Reading an antibody interface on VacJ

The target is VacJ from Phaeodactylibacter, possibly a single domain of it, and the binder is an antibody Fv. Every structure and binding outcome here is a computer prediction, not a measurement.

Target: MDFYKINRTALVVKPKPALIEWANEVFPEQPLDYADMDQHDEADIFLLPDFEDVEDVLSHLKANVEDLLSVLLEGWSLDENDWPETLDWALFERFYDYHVETMVTDTIEED

Starting design: VH: QVQLVQSGAEVKKPGSSVKVSCKASGYKFTSLPMHWVRQAPGQGLEWMGWIKPKNGNTQYNEKFKGRVTITADKSTSTAYMELSSLRSEDTAVYYCARGWFYFAYWGQGTTVTVSS VL: DIQMTQSPSSLSASVGDRVTITCKASQNINRDLAWYQQKPGKAPKSLISSGNRLQSGVPSRFSGSGSGTDFTLTISSLQPEDFATYFCQQGFSFPLTFGQGTKVEIK

Here is the predicted structure of the unmutated complex.
Amino acid sequence: MDFYKINRTALVVKPKPALIEWANEVFPEQPLDYADMDQHDEADIFLLPDFEDVEDVLSHLKANVEDLLSVLLEGWSLDENDWPETLDWALFERFYDYHVETMVTDTIEED
Amino acid sequence: QVQLVQSGAEVKKPGSSVKVSCKASGYKFTSLPMHWVRQAPGQGLEWMGWIKPKNGNTQYNEKFKGRVTITADKSTSTAYMELSSLRSEDTAVYYCARGWFYFAYWGQGTTVTVSS
Amino acid sequence: DIQMTQSPSSLSASVGDRVTITCKASQNINRDLAWYQQKPGKAPKSLISSGNRLQSGVPSRFSGSGSGTDFTLTISSLQPEDFATYFCQQGFSFPLTFGQGTKVEIK
């Protein structure tokens, strides 16, 4: 196995119960139980640019929160009319827990 | 009522260019990317490229290298696709479609016929 | 580029039949696959996203399954309005690519 340190910041996001409540409102015929997701919980991971400190990462995320949320919500419903009307930082924090990791190692050399 | 309305059919000669428009209404134009996808008669769908209207960034399918240009006008909520150096095999229906990776909303399609 | 291969290319079926269409990706795409329905002269209509997530307003007789490289669209009881061409599409990497389509015709 090979190890390549990369100059990227990893954003890890995990669903909160409010996201699943929203999904159940959109798809009431296929309800999900948040407790079952906790047993099979998978984080979504985004590789961001390298930043000098955490405040710069947060500023970047807040400035781009509409794009971040729309990408995430597209994974649940393709129809943007199903999404909350305002895609802002408050919605992101209501729907997702997140954390930032700055030590990222790739095990595959990319050209 | 999300709508993508495309410009009308075009008949073009080989070697010329075509520019198709796609006007968006019923949502915030800049909130999602716009893609162009074409379908030759009796054939499947072929992704041509996309634009993010918020910043103007584009990405193109290498198959169309140098021949396709996608633009957006935020003030009119309109995306454009221009295909140059037209060939007979460019005869197709051209669709705009809205989304990051998948598409709930498509334009009605614009038929482009390339013939001598 | 990720090649998407559908089977069969066409099929004939009767109203009430169970119809199964498969889509194979040339590499692992996790669940990043959508299914579309297209009728002549119309734009595609989305049916399923993320391999198995039925879209709003789509009848429950449509279902999707699979992950990795092998995916299936099933119509449990074919209705007259279901005679159309069906496409899969991967959303895993650019360029986005589509299967060649499966035409479902009246027997």

Numbering runs sequentially along each chain, without a standard antibody scheme. The Fv sits on an acidic helix and the loop that follows it. VH Lys28 and Lys54 pair with target Glu66, and Lys54 also with Asp67. The third VH loop stretches from target Ser70 and Glu74 across to Glu80, while the second VL loop meets target Gly75, Trp76 and Leu78. This is our initial working design.

What happens in the first trial, with VH W100E and VL L54F? Trp100 rests on target Asp67, Ser70 and Val71 and hydrogen-bonds to Ser70. Leu54 only grazes target Phe27 and Gln30.

Result: The pair comes out behind in the prediction. Phe54 settles against target Phe27, but Glu100 loses the Ser70 bond and brings negative charge near Asp67. Repulsion and the missing ring are plausible causes, though the mutations are not tested separately.

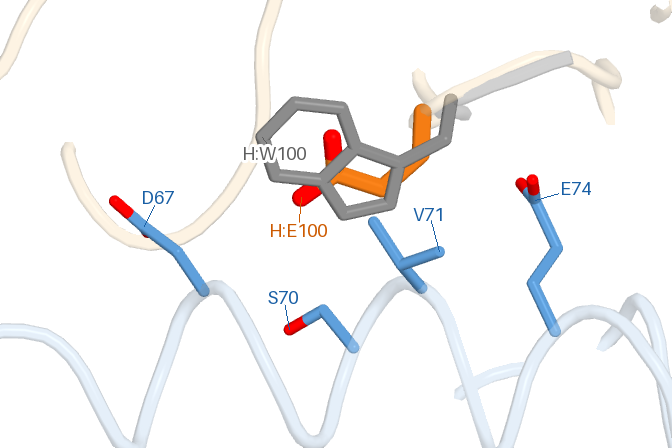
VH W100E beside target Asp67, Ser70, Val71 and Glu74, with the old side chain gray, the new one orange and target residues blue. Here and below, any dashes link polar atoms that lie close in one sampled model; the discussion ignores those that don't recur across predictions.

How about VH Y27E with VL R53S? Tyr27 lies against target Glu80. Arg53 leans on target Trp76 and hydrogen-bonds to the Gly75 backbone.

Result: The prediction puts this variant far behind, with no reliable placement on the target. Adding an acid near Glu80 and removing a positive charge could both hurt on so acidic a surface.

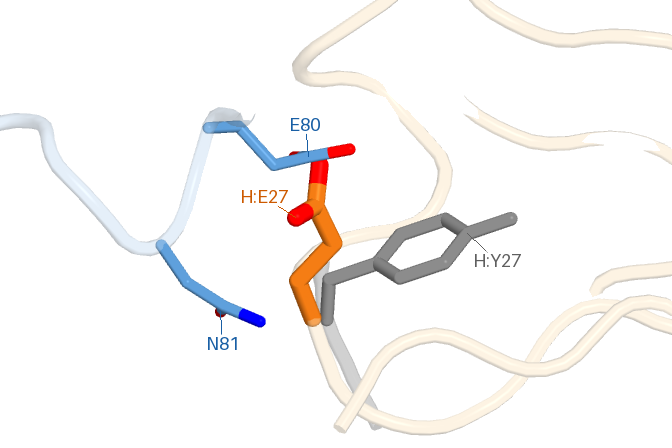
VH Y27E laid onto the earlier design's pose, with target Glu80 and Asn81.

What does VH Y105F do? Tyr105 packs against target Asp79 and hydrogen-bonds to Asp79 and Asn81.

Result: The two designs come out about level, and tyrosine stays. Phe105 keeps the packing without the hydrogen bonds, suggesting that the hydroxyl adds little.

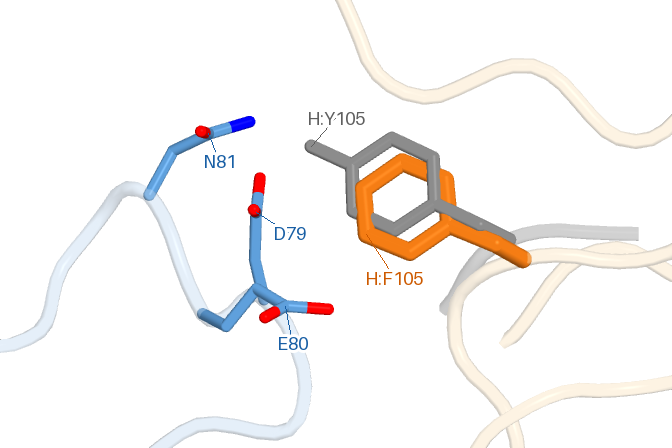
VH Y105F with target Asp79, Glu80 and Asn81.

And VH R98G? Arg98 lies along target Glu80 and forms a salt bridge with it.

Result: Glycine falls far behind, and the model finds no convincing binding arrangement. This lone mutation shows that the prediction depends on Arg98, probably for its charge pairing and perhaps for supporting the loop.

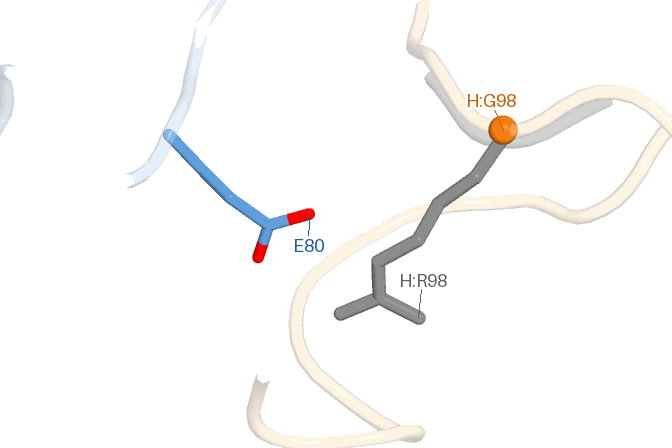
VH R98G laid onto the earlier design's pose, with target Glu80.

Where do VH K54R and VL R53I take us? Lys54 pairs with target Glu66 and Asp67, and Arg53 touches target Gly75 and Trp76.

Result: They come out behind. Arg54 preserves the salt bridges, whereas Ile53 hardly reaches the target. Losing Arg53 is the likelier cause, consistent with the serine trial, although neither trial isolates it.

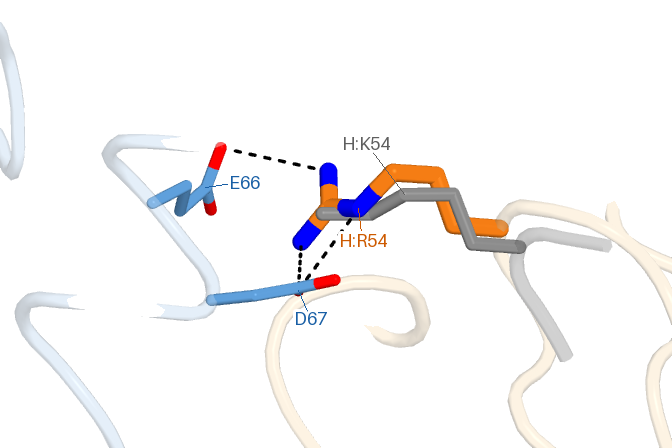
VH K54R with target Glu66 and Asp67.

What follows from VL S50R and N52R? Ser50 hydrogen-bonds to the backbone of target Gly75, while Asn52 has no lasting contact.

Result: This pair comes out ahead in the prediction and joins the working design. Arg50 packs against Gly75, Arg52 forms a salt bridge with target Glu42, and VH Lys52 now pairs with target Asp67. Extra positive charge probably suits the acidic surface, but neither arginine can claim the credit alone.

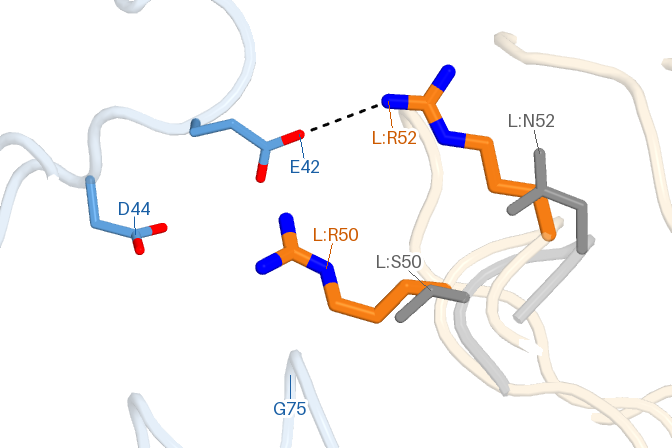
VL S50R and N52R with target Glu42, Asp44 and Gly75.

What about VL L54M? In the working design, Leu54 rests against target Gln30.

Result: The prediction barely moves, so leucine remains. Methionine makes the same contact, and either greasy side chain seems adequate.

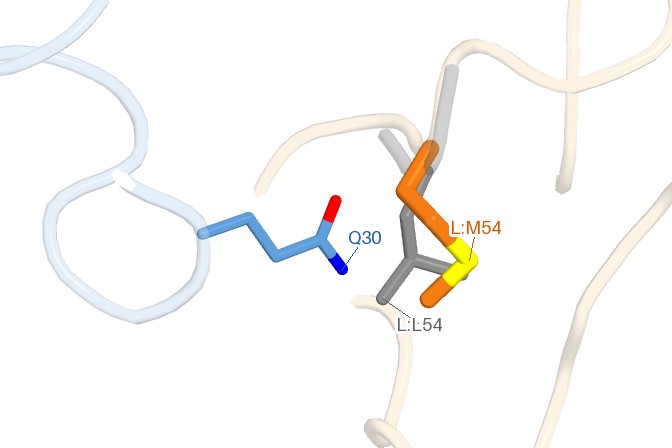
VL L54M with target Gln30.

How does VH Y102A fare? Tyr102 packs against target Leu78, and its backbone hydrogen-bonds to target Glu74.

Result: Alanine comes out ahead and is carried forward. It still touches Leu78, but the backbone bond disappears, as does the salt bridge from VH Lys52 to target Asp67. The contacts do not explain the gain; perhaps a smaller residue fits more easily.

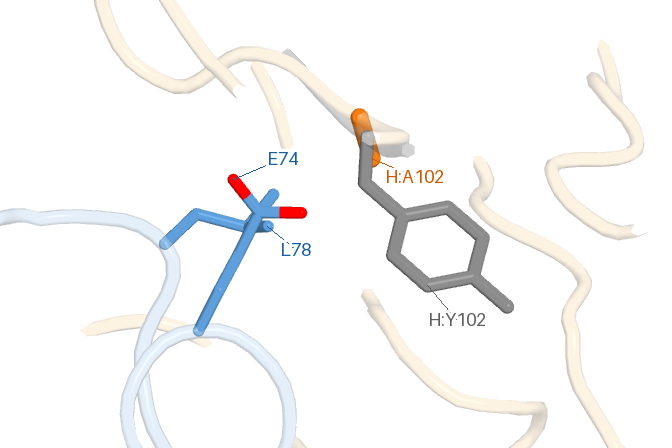
VH Y102A with target Glu74 and Leu78.

What do we expect of VH Y105D with VL S49D? Tyr105 engages target Asp79 and Asn81, and the framework residue Ser49 touches target Leu78.

Result: The variant lands far behind. Asp105 loses steady contact, while Asp49 stays against Leu78. Likely costs are the lost ring, which phenylalanine preserved, and new negative charge beside a hydrophobic residue on an acidic face.

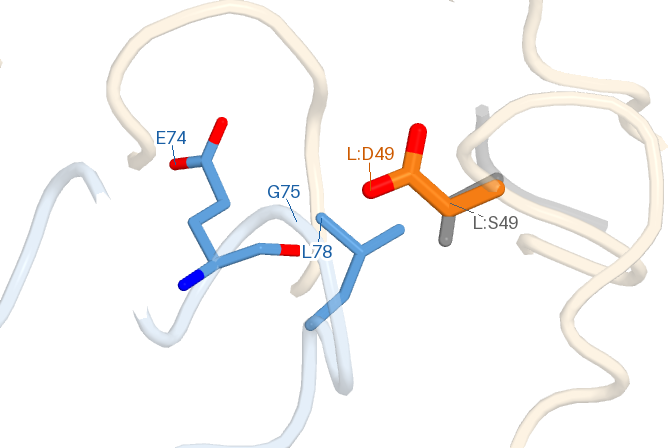
VL S49D with target Glu74, Gly75 and Leu78.

What comes of VH T30D? Thr30 makes no consistent contact with the target.

Result: It is roughly a tie, and the mutation is not kept. Asp30 also stays clear of the target, which may be why its charge is tolerated.

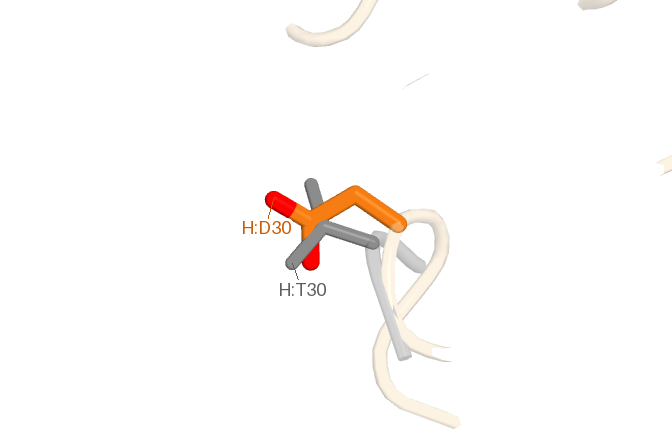
VH T30D, with no target residue close enough to be drawn.

And if we make VH F101G? Phe101 meets the target through a backbone hydrogen bond to Glu74.

Result: Glycine comes out behind, although that bond survives and VH Lys52 regains target Asp67. The contacts offer no explanation, but glycine may leave the loop too flexible.

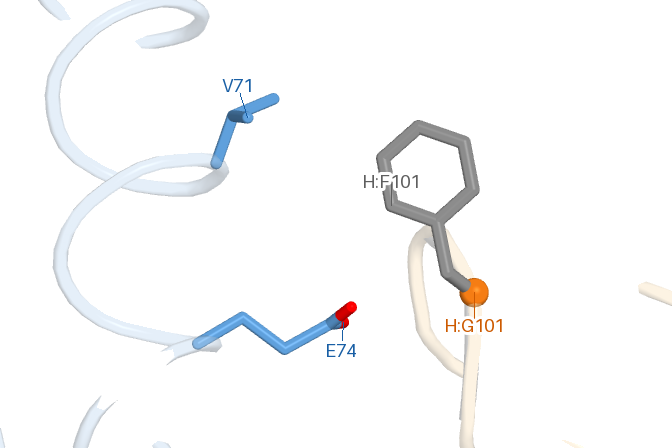
VH F101G with target Val71 and Glu74.

What happens when VH F29T accompanies VH T30D? Neither Phe29 nor Thr30 touches the target steadily.

Result: The prediction places the pair ahead, and both enter the working design. Thr29 packs against and hydrogen-bonds to target Glu66, which Asp30 just brushes. VH Lys28 trades its Glu66 salt bridge for hydrogen bonds with target Glu80 and Trp83. VH Ser31 bonds to the backbone of target Asp67, while VH Trp100 leaves that residue. Since T30D alone changed little, F29T probably drives this apparent loop rearrangement, possibly with help from Asp30.

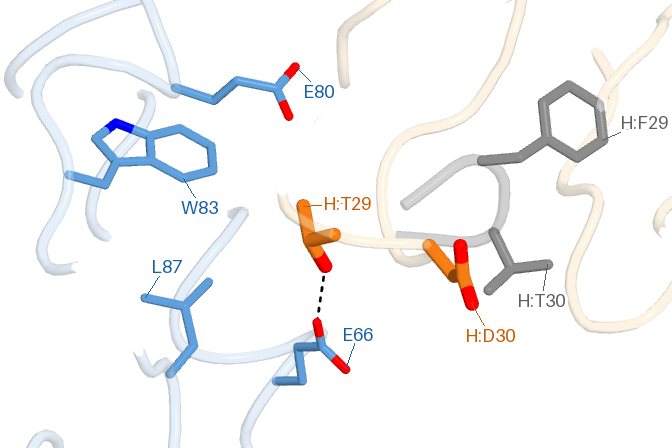
VH F29T and T30D, the old binder laid onto the new pose, with target Glu66, Glu80, Trp83 and Leu87.

How do VH Y27R and VL S49P compare? Tyr27 now only skims target Glu80, and Ser49 still rests on target Leu78.

Result: They come out behind. Arg27 hydrogen-bonds to the backbone of target Glu85 and Pro49 retains Leu78, but VL Arg50 slips off target Gly75. Proline may distort the start of the VL loop, though Arg27 could also contribute.

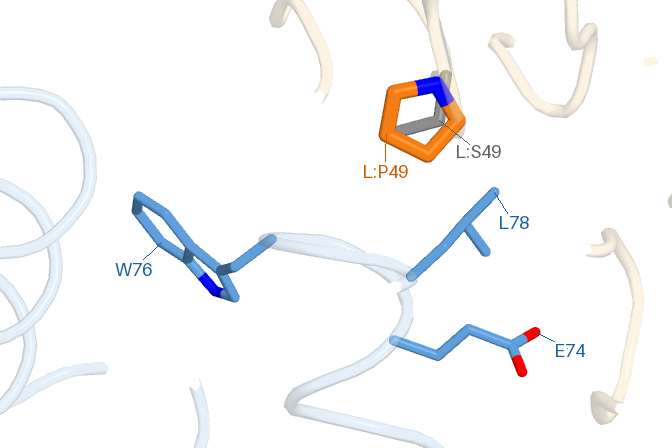
VL S49P with target Glu74, Trp76 and Leu78.

What of VH R98H with VH Y105K? Arg98 pairs with target Glu80, and Tyr105 contacts target Asp79 and Asn81.

Result: This combination trails the working design. Neither new residue holds a steady contact, and VH Asp30 now sits near the like-charged target Glu66. Histidine is shorter than arginine and mostly neutral, and lysine lacks a ring, so positive charge apparently cannot replace fit.

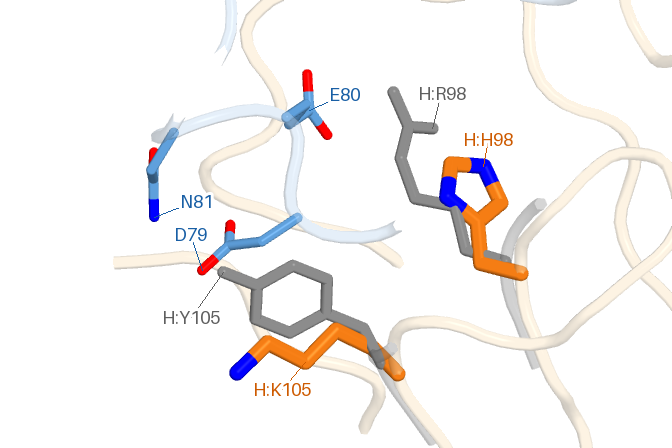
VH Y105K and R98H with target Asp79, Glu80 and Asn81.

Where do VH S31N and VL Q55L leave us? Ser31 packs against target Glu66 and Asp67, hydrogen-bonding to the latter. Gln55 touches target Leu78 and bonds to its backbone.

Result: The pair comes out behind in the prediction. Asn31 finds hydrogen bonds with target Glu66, Asp67 and Ser70, while Leu55 keeps the packing but cannot bond to the Leu78 backbone. That loss may be responsible, or asparagine may fit less well.

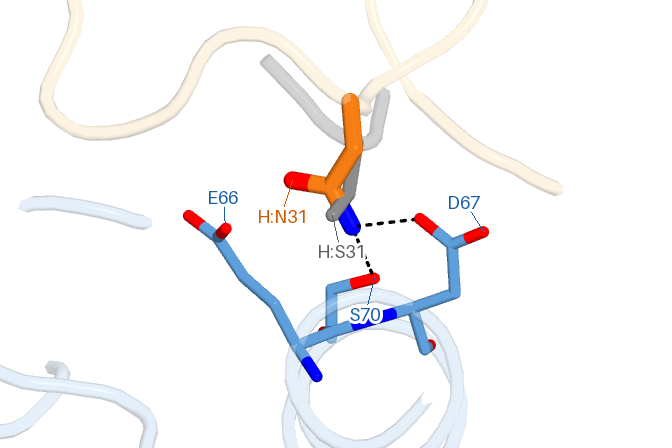
VH S31N with target Glu66, Asp67 and Ser70.

The best design overall carries VH F29T, T30D and Y102A with VL S50R and N52R. It comes out far ahead of the start in the prediction, with a confidently modelled interface. In that model VL Arg53, rather than Arg52, pairs with target Glu42, and VH Lys52 again pairs with target Asp67.

Final design: VH: QVQLVQSGAEVKKPGSSVKVSCKASGYKTDSLPMHWVRQAPGQGLEWMGWIKPKNGNTQYNEKFKGRVTITADKSTSTAYMELSSLRSEDTAVYYCARGWFAFAYWGQGTTVTVSS VL: DIQMTQSPSSLSASVGDRVTITCKASQNINRDLAWYQQKPGKAPKSLISRGRRLQSGVPSRFSGSGSGTDFTLTISSLQPEDFATYFCQQGFSFPLTFGQGTKVEIK

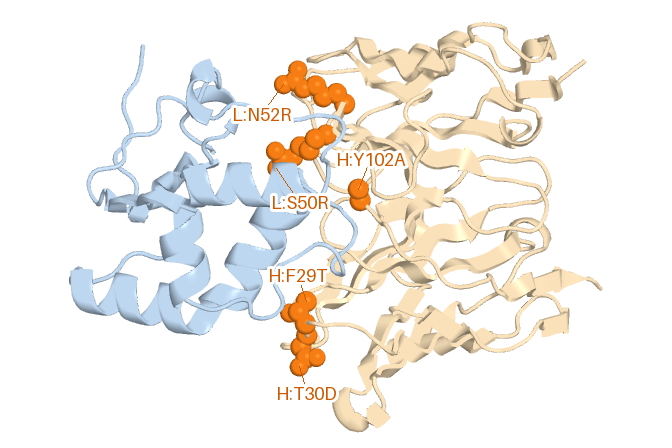
The whole final complex, target pale blue and binder pale orange, with side chains that differ from the start as orange spheres.

So what does VacJ want from a binder? The predictions favor positive side chains that reach its acids: above all VH Arg98 at target Glu80, along with VH lysines at target Asp67 and arginines in the second VL loop, near target Glu42 and Gly75. They favor a small VH residue 102 against target Leu78 and, with Asp30 alongside, a small polar VH residue 29 at target Glu66. On evidence partly from paired mutations, they also favor aromatic rings at VH 100 and 105 and a hydrogen-bonding VL Gln55 at the Leu78 backbone. They disfavor glycine at VH 98 or 101 and, less certainly, proline at VL 49 and new acids pressed directly against this already negative surface.